An antibody Fv against a Leucobacter tail assembly chaperone

Our target was a tail assembly chaperone from Leucobacter, or possibly one domain of it. The site was a mostly helical surface, where hydrophobic side chains lay among glutamates and lysines, with a strand and a loop along one edge.

Here is the target sequence: MTETTRTKSAKKPADHKPANTATVKVKYAGAEFEVPVGAASSARLLRLLEKNAIAAAIERLIGDDGYDRLLDAIEDGFGTDDMEKVAEFLGKALEAAGAKN

And here is the Fv we started from: VH: EVQLVESGGGVVQPGGSLRLSCAASGFTFIVTNMHWVRQAPGKGLEWVSVIKWFLNKKYYADSVKGRFSISRDDSKNSLYLQMNSLRTEDTALYYCAKVDMYQPDDSPELHAYLGVWGQGTTVTVSS VL: QSVLTQPPSASGTPGQRVTISCSGSSSKIRRLGINWYQQLPGTAPKLLIYSNNERASGVPDRFSGSKSGTSASLAISGLQSEDEADYYCAADENGKSVVFGGGTKLTVL

Folding the sequences together gives this model.
Amino acid sequence: MTETTRTKSAKKPADHKPANTATVKVKYAGAEFEVPVGAASSARLLRLLEKNAIAAAIERLIGDDGYDRLLDAIEDGFGTDDMEKVAEFLGKALEAAGAKN
Amino acid sequence: EVQLVESGGGVVQPGGSLRLSCAASGFTFIVTNMHWVRQAPGKGLEWVSVIKWFLNKKYYADSVKGRFSISRDDSKNSLYLQMNSLRTEDTALYYCAKVDMYQPDDSPELHAYLGVWGQGTTVTVSS
Amino acid sequence: QSVLTQPPSASGTPGQRVTISCSGSSSKIRRLGINWYQQLPGTAPKLLIYSNNERASGVPDRFSGSKSGTSASLAISGLQSEDEADYYCAADENGKSVVFGGGTKLTVL
């Protein structure tokens, strides 16, 4: 499957990045990711998890570019892009994000 | 803060059944792997079972395989252990425990550990 | 099926340094993180050391862990009477099981 980046409509840059949202750093497979503090309290994220929509949940936490970096790190470290490793990251990231209660 | 509270222990005869519960709070239960660990009186710790959140994968110690069933209800933040065909050697204090994970600098593999334990619930199997 | 072997007992006097060994039966132990749990009398186990040598939150730095190959060690310096407890090493095997050592009863004389 050729990996195709979807071209998204331009959004207002100031609204695109929540300027006052704190993040925590999460290390996984030799790479580092910034995850929003309080992500573990998100109702939309919980709904994605209940539907087992793991990719969408990851993209919500670290963005499309972050997800690509995560998959690259998993392939570099483990030789495959195993979804169990992606799920392992998600659990670690939400634990870190919730620890800032 | 993270809390785990076990319940459902009691006294049963050999061959009986019992269902243990573990109420969890203070963390994102739906993406967390959970274990049961037991300790017979005067003995060491014995791992019993794990349920992994991804695909609900379940694993059991050989000593309980086929008799015990681990399960979870994410809407209630609860972990369960259904114990059937109980034997006297199942007499123990039963703990639930929460997995935490650490990324070491020199390996892509996470190291997992039981970061938080409940206080346990007692199961006694006797005639 | 990994096995972790600990001495059944250890002892020391206040202020001394005590070590507790944990020997793995399988070469797979070499890649696993060794964890240590403290169980004070009548209480639940509590995480002490994770990933071979990382101290859990609130654990004093007089507790330290190390690992070489398939052997791990817990060291307690400046021994105190409240350190009298059972100590367990353990390893998580790929999220599919946990192996515990047999435990070491530490007596502070």

Every structure here was predicted, and every change in binding was estimated by a computer model, with nothing measured. Numbering runs sequentially along each chain and follows no antibody scheme. I will call the antibody's residues heavy or light, and the best design at any moment the parent sequence.

At the start, the heavy chain formed the interface. Its CDR-H1 lay against target L49 and L94, while CDR-H2 set aromatic rings around target A87 and lysines beside target E84. The long CDR-H3 reached from target E88 and E95 across to the strand at target K27 and Y28. A script chose the substitutions.

1. Versus the parent sequence, heavy I30L + Y102F was predicted to bind about equally well. In CDR-H1, isoleucine had rested against target L49 and E50, and leucine kept only L49. In CDR-H3, heavy 102 just grazed target K92, with or without its hydroxyl. These conservative substitutions seemed to be tolerated, and the parent sequence stayed as it was.

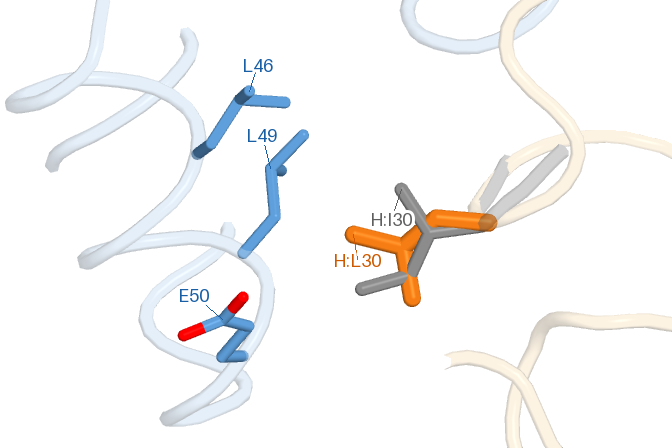
Heavy I30L near target L46, L49 and E50, with the old side chain gray, the new one orange and the target's residues blue. The close-ups each come from a single predicted structure, whose polar contacts are dashed; the text follows the consensus of the predictions, so the two can differ.

2. Per the model, heavy F27D + F54D probably impaired recognition of the target severely. Heavy F27 had only brushed target E95, but heavy F54, in CDR-H2, had covered target M83, E84 and A87. The mutant could not be placed reliably, so we have no new contacts to read. An aspartate beside target E84 would plausibly trade packing for repulsion, though losing heavy F27 might also have unsettled CDR-H1.

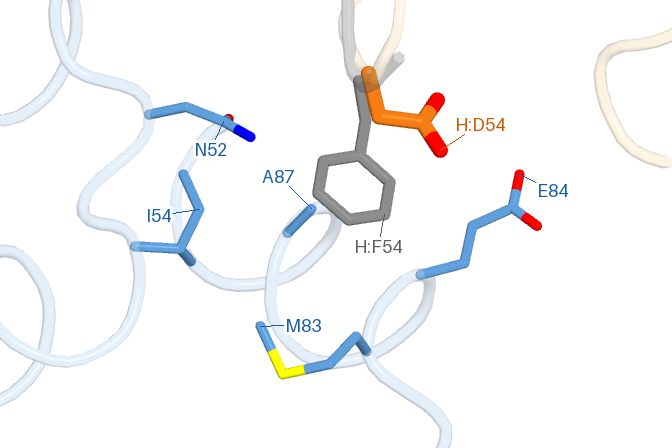
Heavy F54D laid onto the parent's pose, among target N52, I54, M83, E84 and A87.

3. The computed outcome of heavy F54N + K98N was a large loss of binding. Again the model found no convincing arrangement. Asparagine brought no charge to heavy 54, but the ring was gone, as was the lysine at the base of CDR-H3 that had formed a salt bridge with target E95. Either loss could have been responsible.

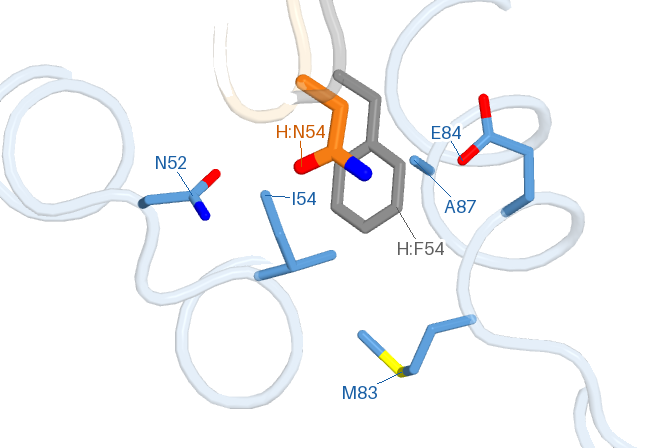
Heavy F54N among target N52, I54, M83, E84 and A87.

4. Compared with the parent sequence, heavy K57N + Q103D was expected to bind worse. Heavy 57, in CDR-H2, gave up its salt bridge to target E84. Heavy D103 kept the glutamine's contacts with target K27, Y28 and A29, and added a backbone hydrogen bond to K27. Farther along CDR-H3, however, packing against target F78 and K92 fell away. The cost may have come from the missing charge pair, a shifted loop, or both.

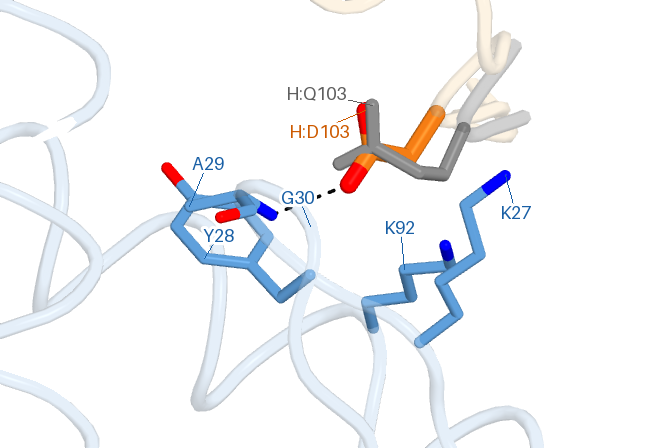
Heavy Q103D with target K27, Y28, A29, G30 and K92.

5. According to the model, heavy D100G + D105P probably left recognition intact. Heavy D100 had held a negative charge close to target E95, and glycine removed it while making almost no contact. Proline, meanwhile, erased the salt bridge from heavy D105 to target K27. A benefit and a cost may have cancelled within CDR-H3, and neither substitution was kept.

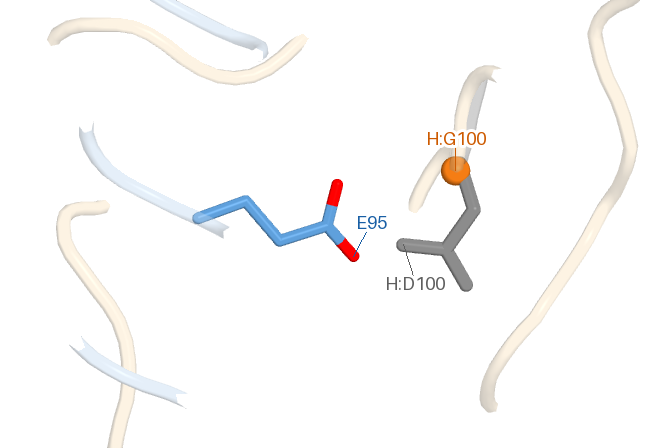
Heavy D100G beside target E95.

6. The predicted outcome of heavy A112Y + light R31G was a gain in binding. Alanine in CDR-H3 had made no lasting contact, whereas tyrosine reached target E88, lying against it and forming a hydrogen bond. Heavy M101 also picked up target K92. Light 31, in CDR-L1, had no stable contact before or after, so the tyrosine is the likelier explanation, although it was never introduced alone. Both substitutions entered the parent sequence.

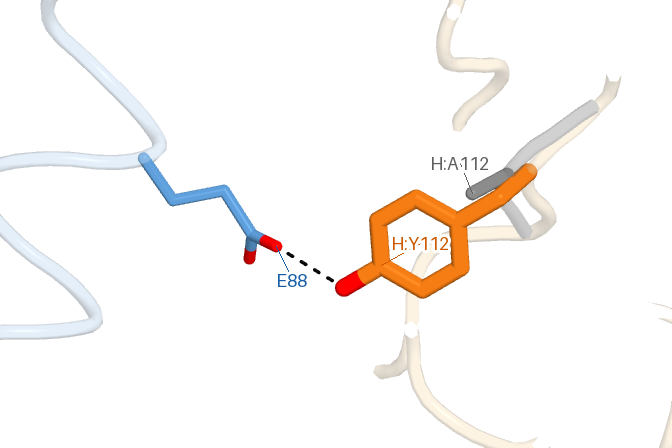
Heavy A112Y beside target E88.

7. Versus this new parent, heavy F54L + L110V was predicted to bind far worse. Leucine at heavy 54 kept target E84 and A87 but lost M83, and valine in CDR-H3 kept target Y28 and E88 but lost K92. Heavy M101 gained target G91, yet heavy Q103 stopped packing on the strand and heavy D105 lost its salt bridge. Both smaller side chains probably filled their spaces less well.

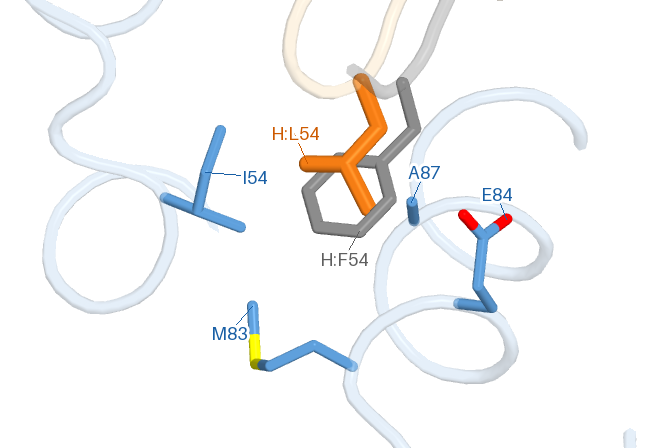
Heavy F54L with target I54, M83, E84 and A87.

8. Per the model, heavy L110Q probably enhanced recognition of the target. Here we can credit a single substitution. Glutamine gave up leucine's contact with target E88, still lay against target Y28 and K92, and added a hydrogen bond to K92. Heavy Q103 also gained hydrogen bonds to the backbone of target Y28 and G30. A lysine has a hydrocarbon stem and a charged tip, and glutamine apparently suited both. It was carried forward.

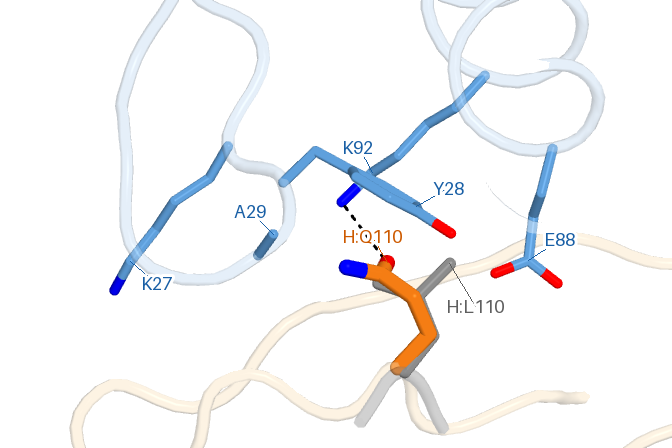
Heavy L110Q with target K27, Y28, A29, E88 and K92.

9. The modelled outcome of heavy V31T was no real change in binding. This CDR-H1 valine had touched target L49, G91 and L94, while threonine, similar in shape but more polar, held only L49. The lost contacts apparently counted for little, and valine stayed.

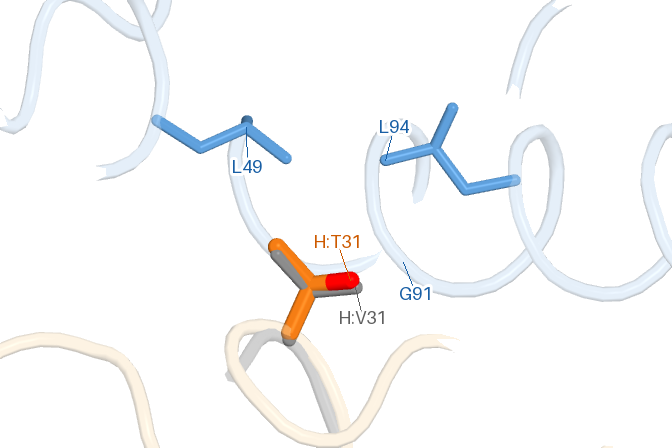
Heavy V31T with target L49, G91 and L94.

10. Against the parent sequence, heavy E109K + Y112G was computed to bind far worse. Heavy E109 had leaned on target F78, and lysine found no lasting partner. Glycine lost the tyrosine's packing and hydrogen bond at target E88, and may have loosened CDR-H3. A new contact between heavy D100 and target E95 did not compensate. This fitted a useful role for heavy Y112, though the charge reversal may have shared the blame.

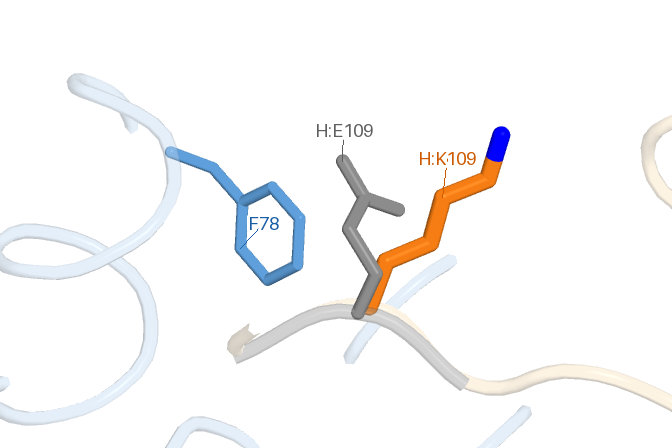
Heavy E109K beside target F78.

11. By the model's estimate, heavy F54Y + D100S probably improved recognition. Tyrosine covered target I54, M83, E84 and A87, just as phenylalanine had in the parent. Serine replaced the like-charge encounter at target E95 with a hydrogen bond, which the glycine of mutant 5 had not offered. In CDR-H1, heavy T28 gained target L94 and heavy V31 gained target L90. Both substitutions joined the parent sequence.

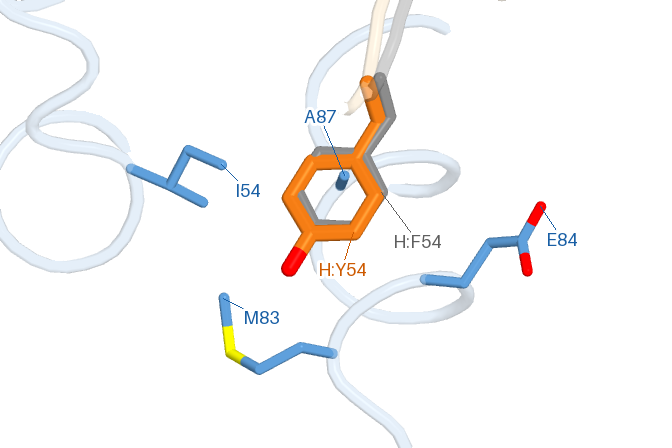
Heavy F54Y with target I54, M83, E84 and A87.

12. The predicted result of heavy K52H was essentially unchanged binding. Histidine made no stable contact, so this CDR-H2 position lost its salt bridge to target E84, and heavy T28 slipped off target L94. Perhaps heavy K57, which also paired with that glutamate, was enough. The parent sequence kept its lysine.

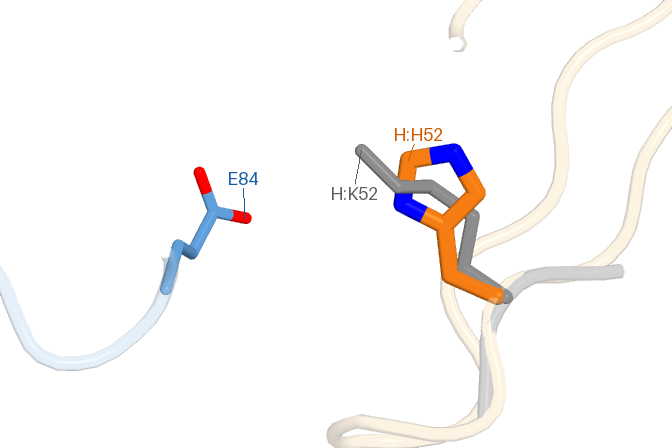
Heavy K52H beside target E84.

13. Versus the parent sequence, heavy V31T + Y54F was expected to bind about as well. Threonine retained target L49 and L90 while losing G91 and L94, and phenylalanine matched the tyrosine's contacts. Recall that heavy V31T alone had made little difference. The tyrosine hydroxyl therefore looked dispensable, which pointed indirectly to serine as the source of the gain in mutant 11. The parent was unchanged.

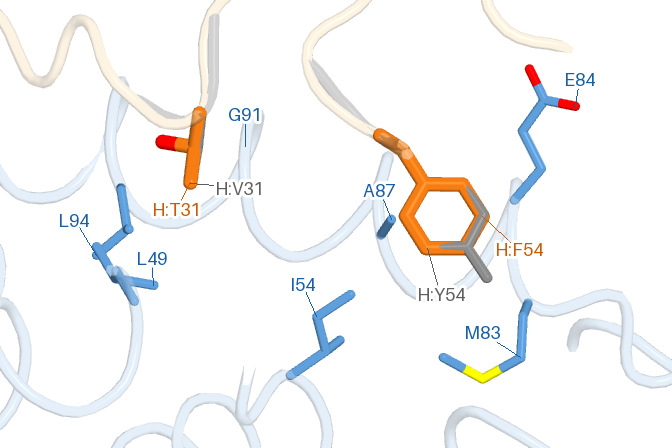
Heavy V31T + Y54F with target L49, I54, M83, E84, A87, G91 and L94.

14. Per the model, heavy K52N + W53R probably impaired recognition greatly. In CDR-H2, tryptophan had lain on target I54 and A87, and arginine found no steady hold. Asparagine scarcely reached target E84, the lysine's former partner. Elsewhere, heavy T28 lost target L94 and heavy P108 lost target G77. Since mutant 12 had tolerated losing the same salt bridge, I suspect the main cost was replacing a broad ring with a charge over a hydrophobic patch.

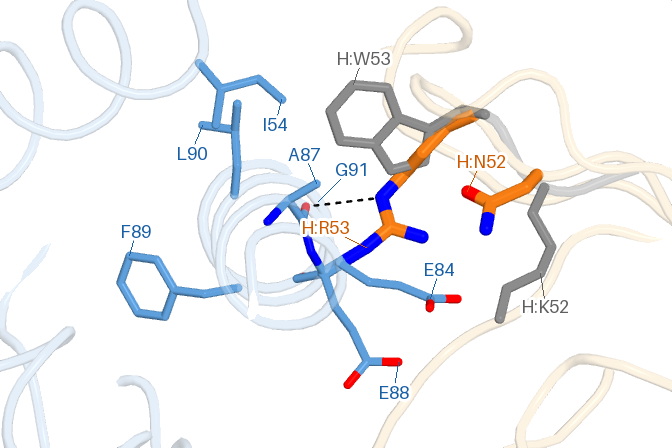
Heavy K52N + W53R with target I54, E84 and A87 through G91.

15. The computed outcome of heavy W53M + M101F was a loss of binding. Methionine at heavy 53 kept target A87 but no longer reached target I54, and heavy T28 again left target L94. In CDR-H3, phenylalanine touched target E88 and K92 as methionine had. The contacts suggested that a slender hydrophobic chain could not replace tryptophan's breadth, though the new ring at heavy 101 may also have mattered.

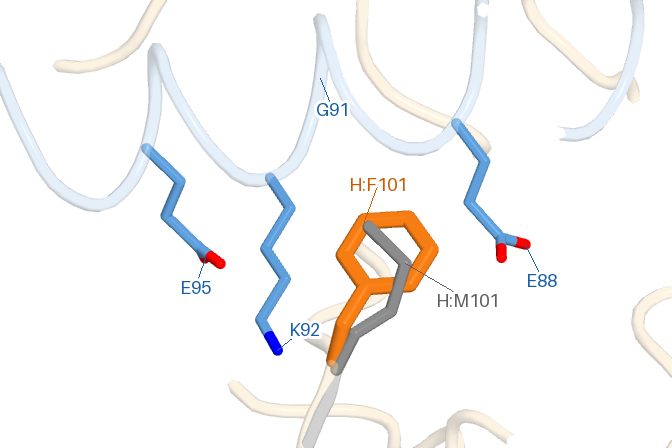
Heavy M101F with target E88, G91, K92 and E95.

16. Relative to the parent sequence, heavy Y54D + K98Y was predicted to bind far worse. Of the patch the ring had covered, aspartate touched only target A87. Tyrosine at heavy 98 merely skimmed target E95, where lysine had formed a salt bridge, and heavy T28 lost target L94. As in mutant 3, the ring and the positive charge disappeared together, so we cannot separate their costs.

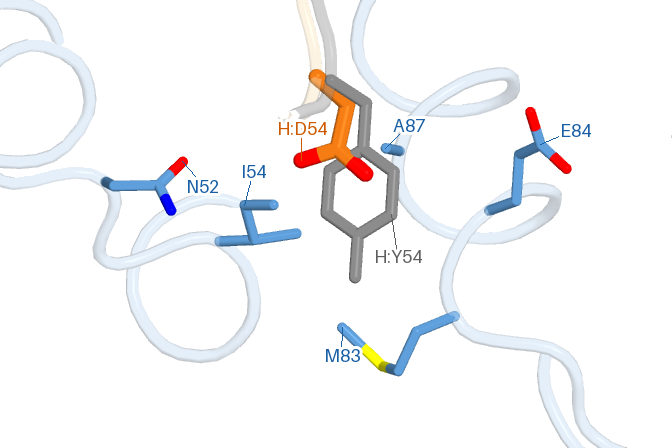
Heavy Y54D among target N52, I54, M83, E84 and A87.

17. According to the model, heavy Y54N + S100R probably impaired recognition. Asparagine held on to target A87 but lost target I54, M83 and E84, and CDR-H1 gave up the contacts it had gained in mutant 11. Arginine turned serine's hydrogen bond with target E95 into a salt bridge. That pairing looked favorable, but presumably could not repay the loss of the ring, and the parent sequence stood.

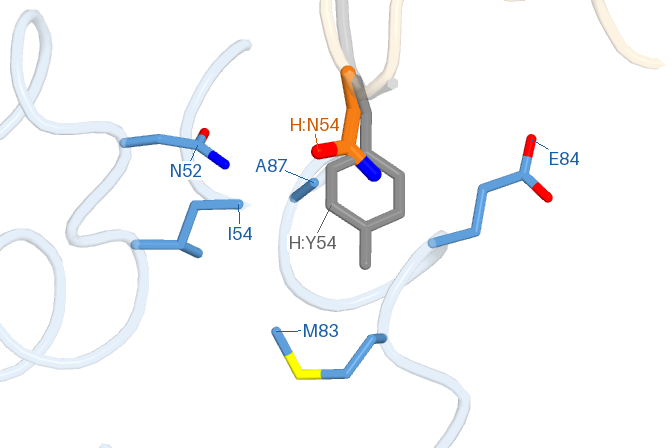
Heavy Y54N among target N52, I54, M83, E84 and A87.

The best design overall was therefore mutant 11, carrying heavy F54Y + D100S + L110Q + A112Y and light R31G. It was predicted to bind far better than the starting Fv, and its interface was modelled with confidence.

Here is its sequence: VH: EVQLVESGGGVVQPGGSLRLSCAASGFTFIVTNMHWVRQAPGKGLEWVSVIKWYLNKKYYADSVKGRFSISRDDSKNSLYLQMNSLRTEDTALYYCAKVSMYQPDDSPEQHYYLGVWGQGTTVTVSS VL: QSVLTQPPSASGTPGQRVTISCSGSSSKIRGLGINWYQQLPGTAPKLLIYSNNERASGVPDRFSGSKSGTSASLAISGLQSEDEADYYCAADENGKSVVFGGGTKLTVL

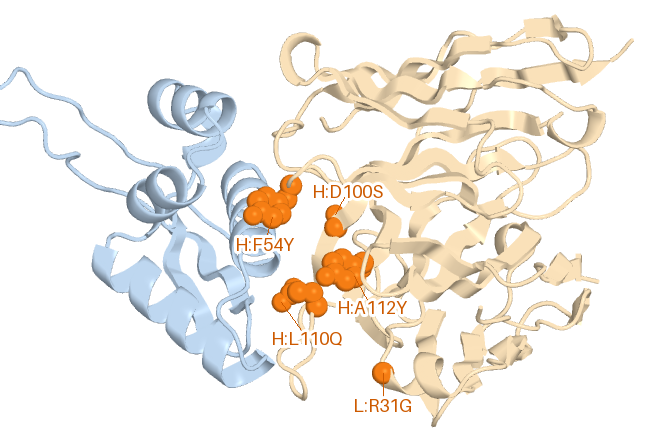
The whole final complex, with the target pale blue, the binder pale orange and the side chains that differ from the start as orange spheres.

So what did this target want from a binder? The predictions favored aromatic rings over target I54, M83 and A87, with tryptophan at heavy 53 and either phenylalanine or tyrosine at heavy 54. Along the charged helix, they favored neutral side chains able to form hydrogen bonds: heavy Y112 for target E88, heavy S100 for target E95 and, on the most direct evidence, heavy Q110 for target K92. The best design also kept lysines at heavy 57 and 98 opposite target E84 and E95, and heavy Q103 along the target's strand and loop. There was more latitude at heavy 30, 31, 52 and 102.

The predictions argued against placing an acid beside the target's glutamates, or shrinking the side chains at heavy 110 and 112, although these lessons came from paired substitutions. Most consistently, they argued against giving up a ring at heavy 53 or 54. Every mutant that did so was predicted to bind worse, whichever substitution came with it.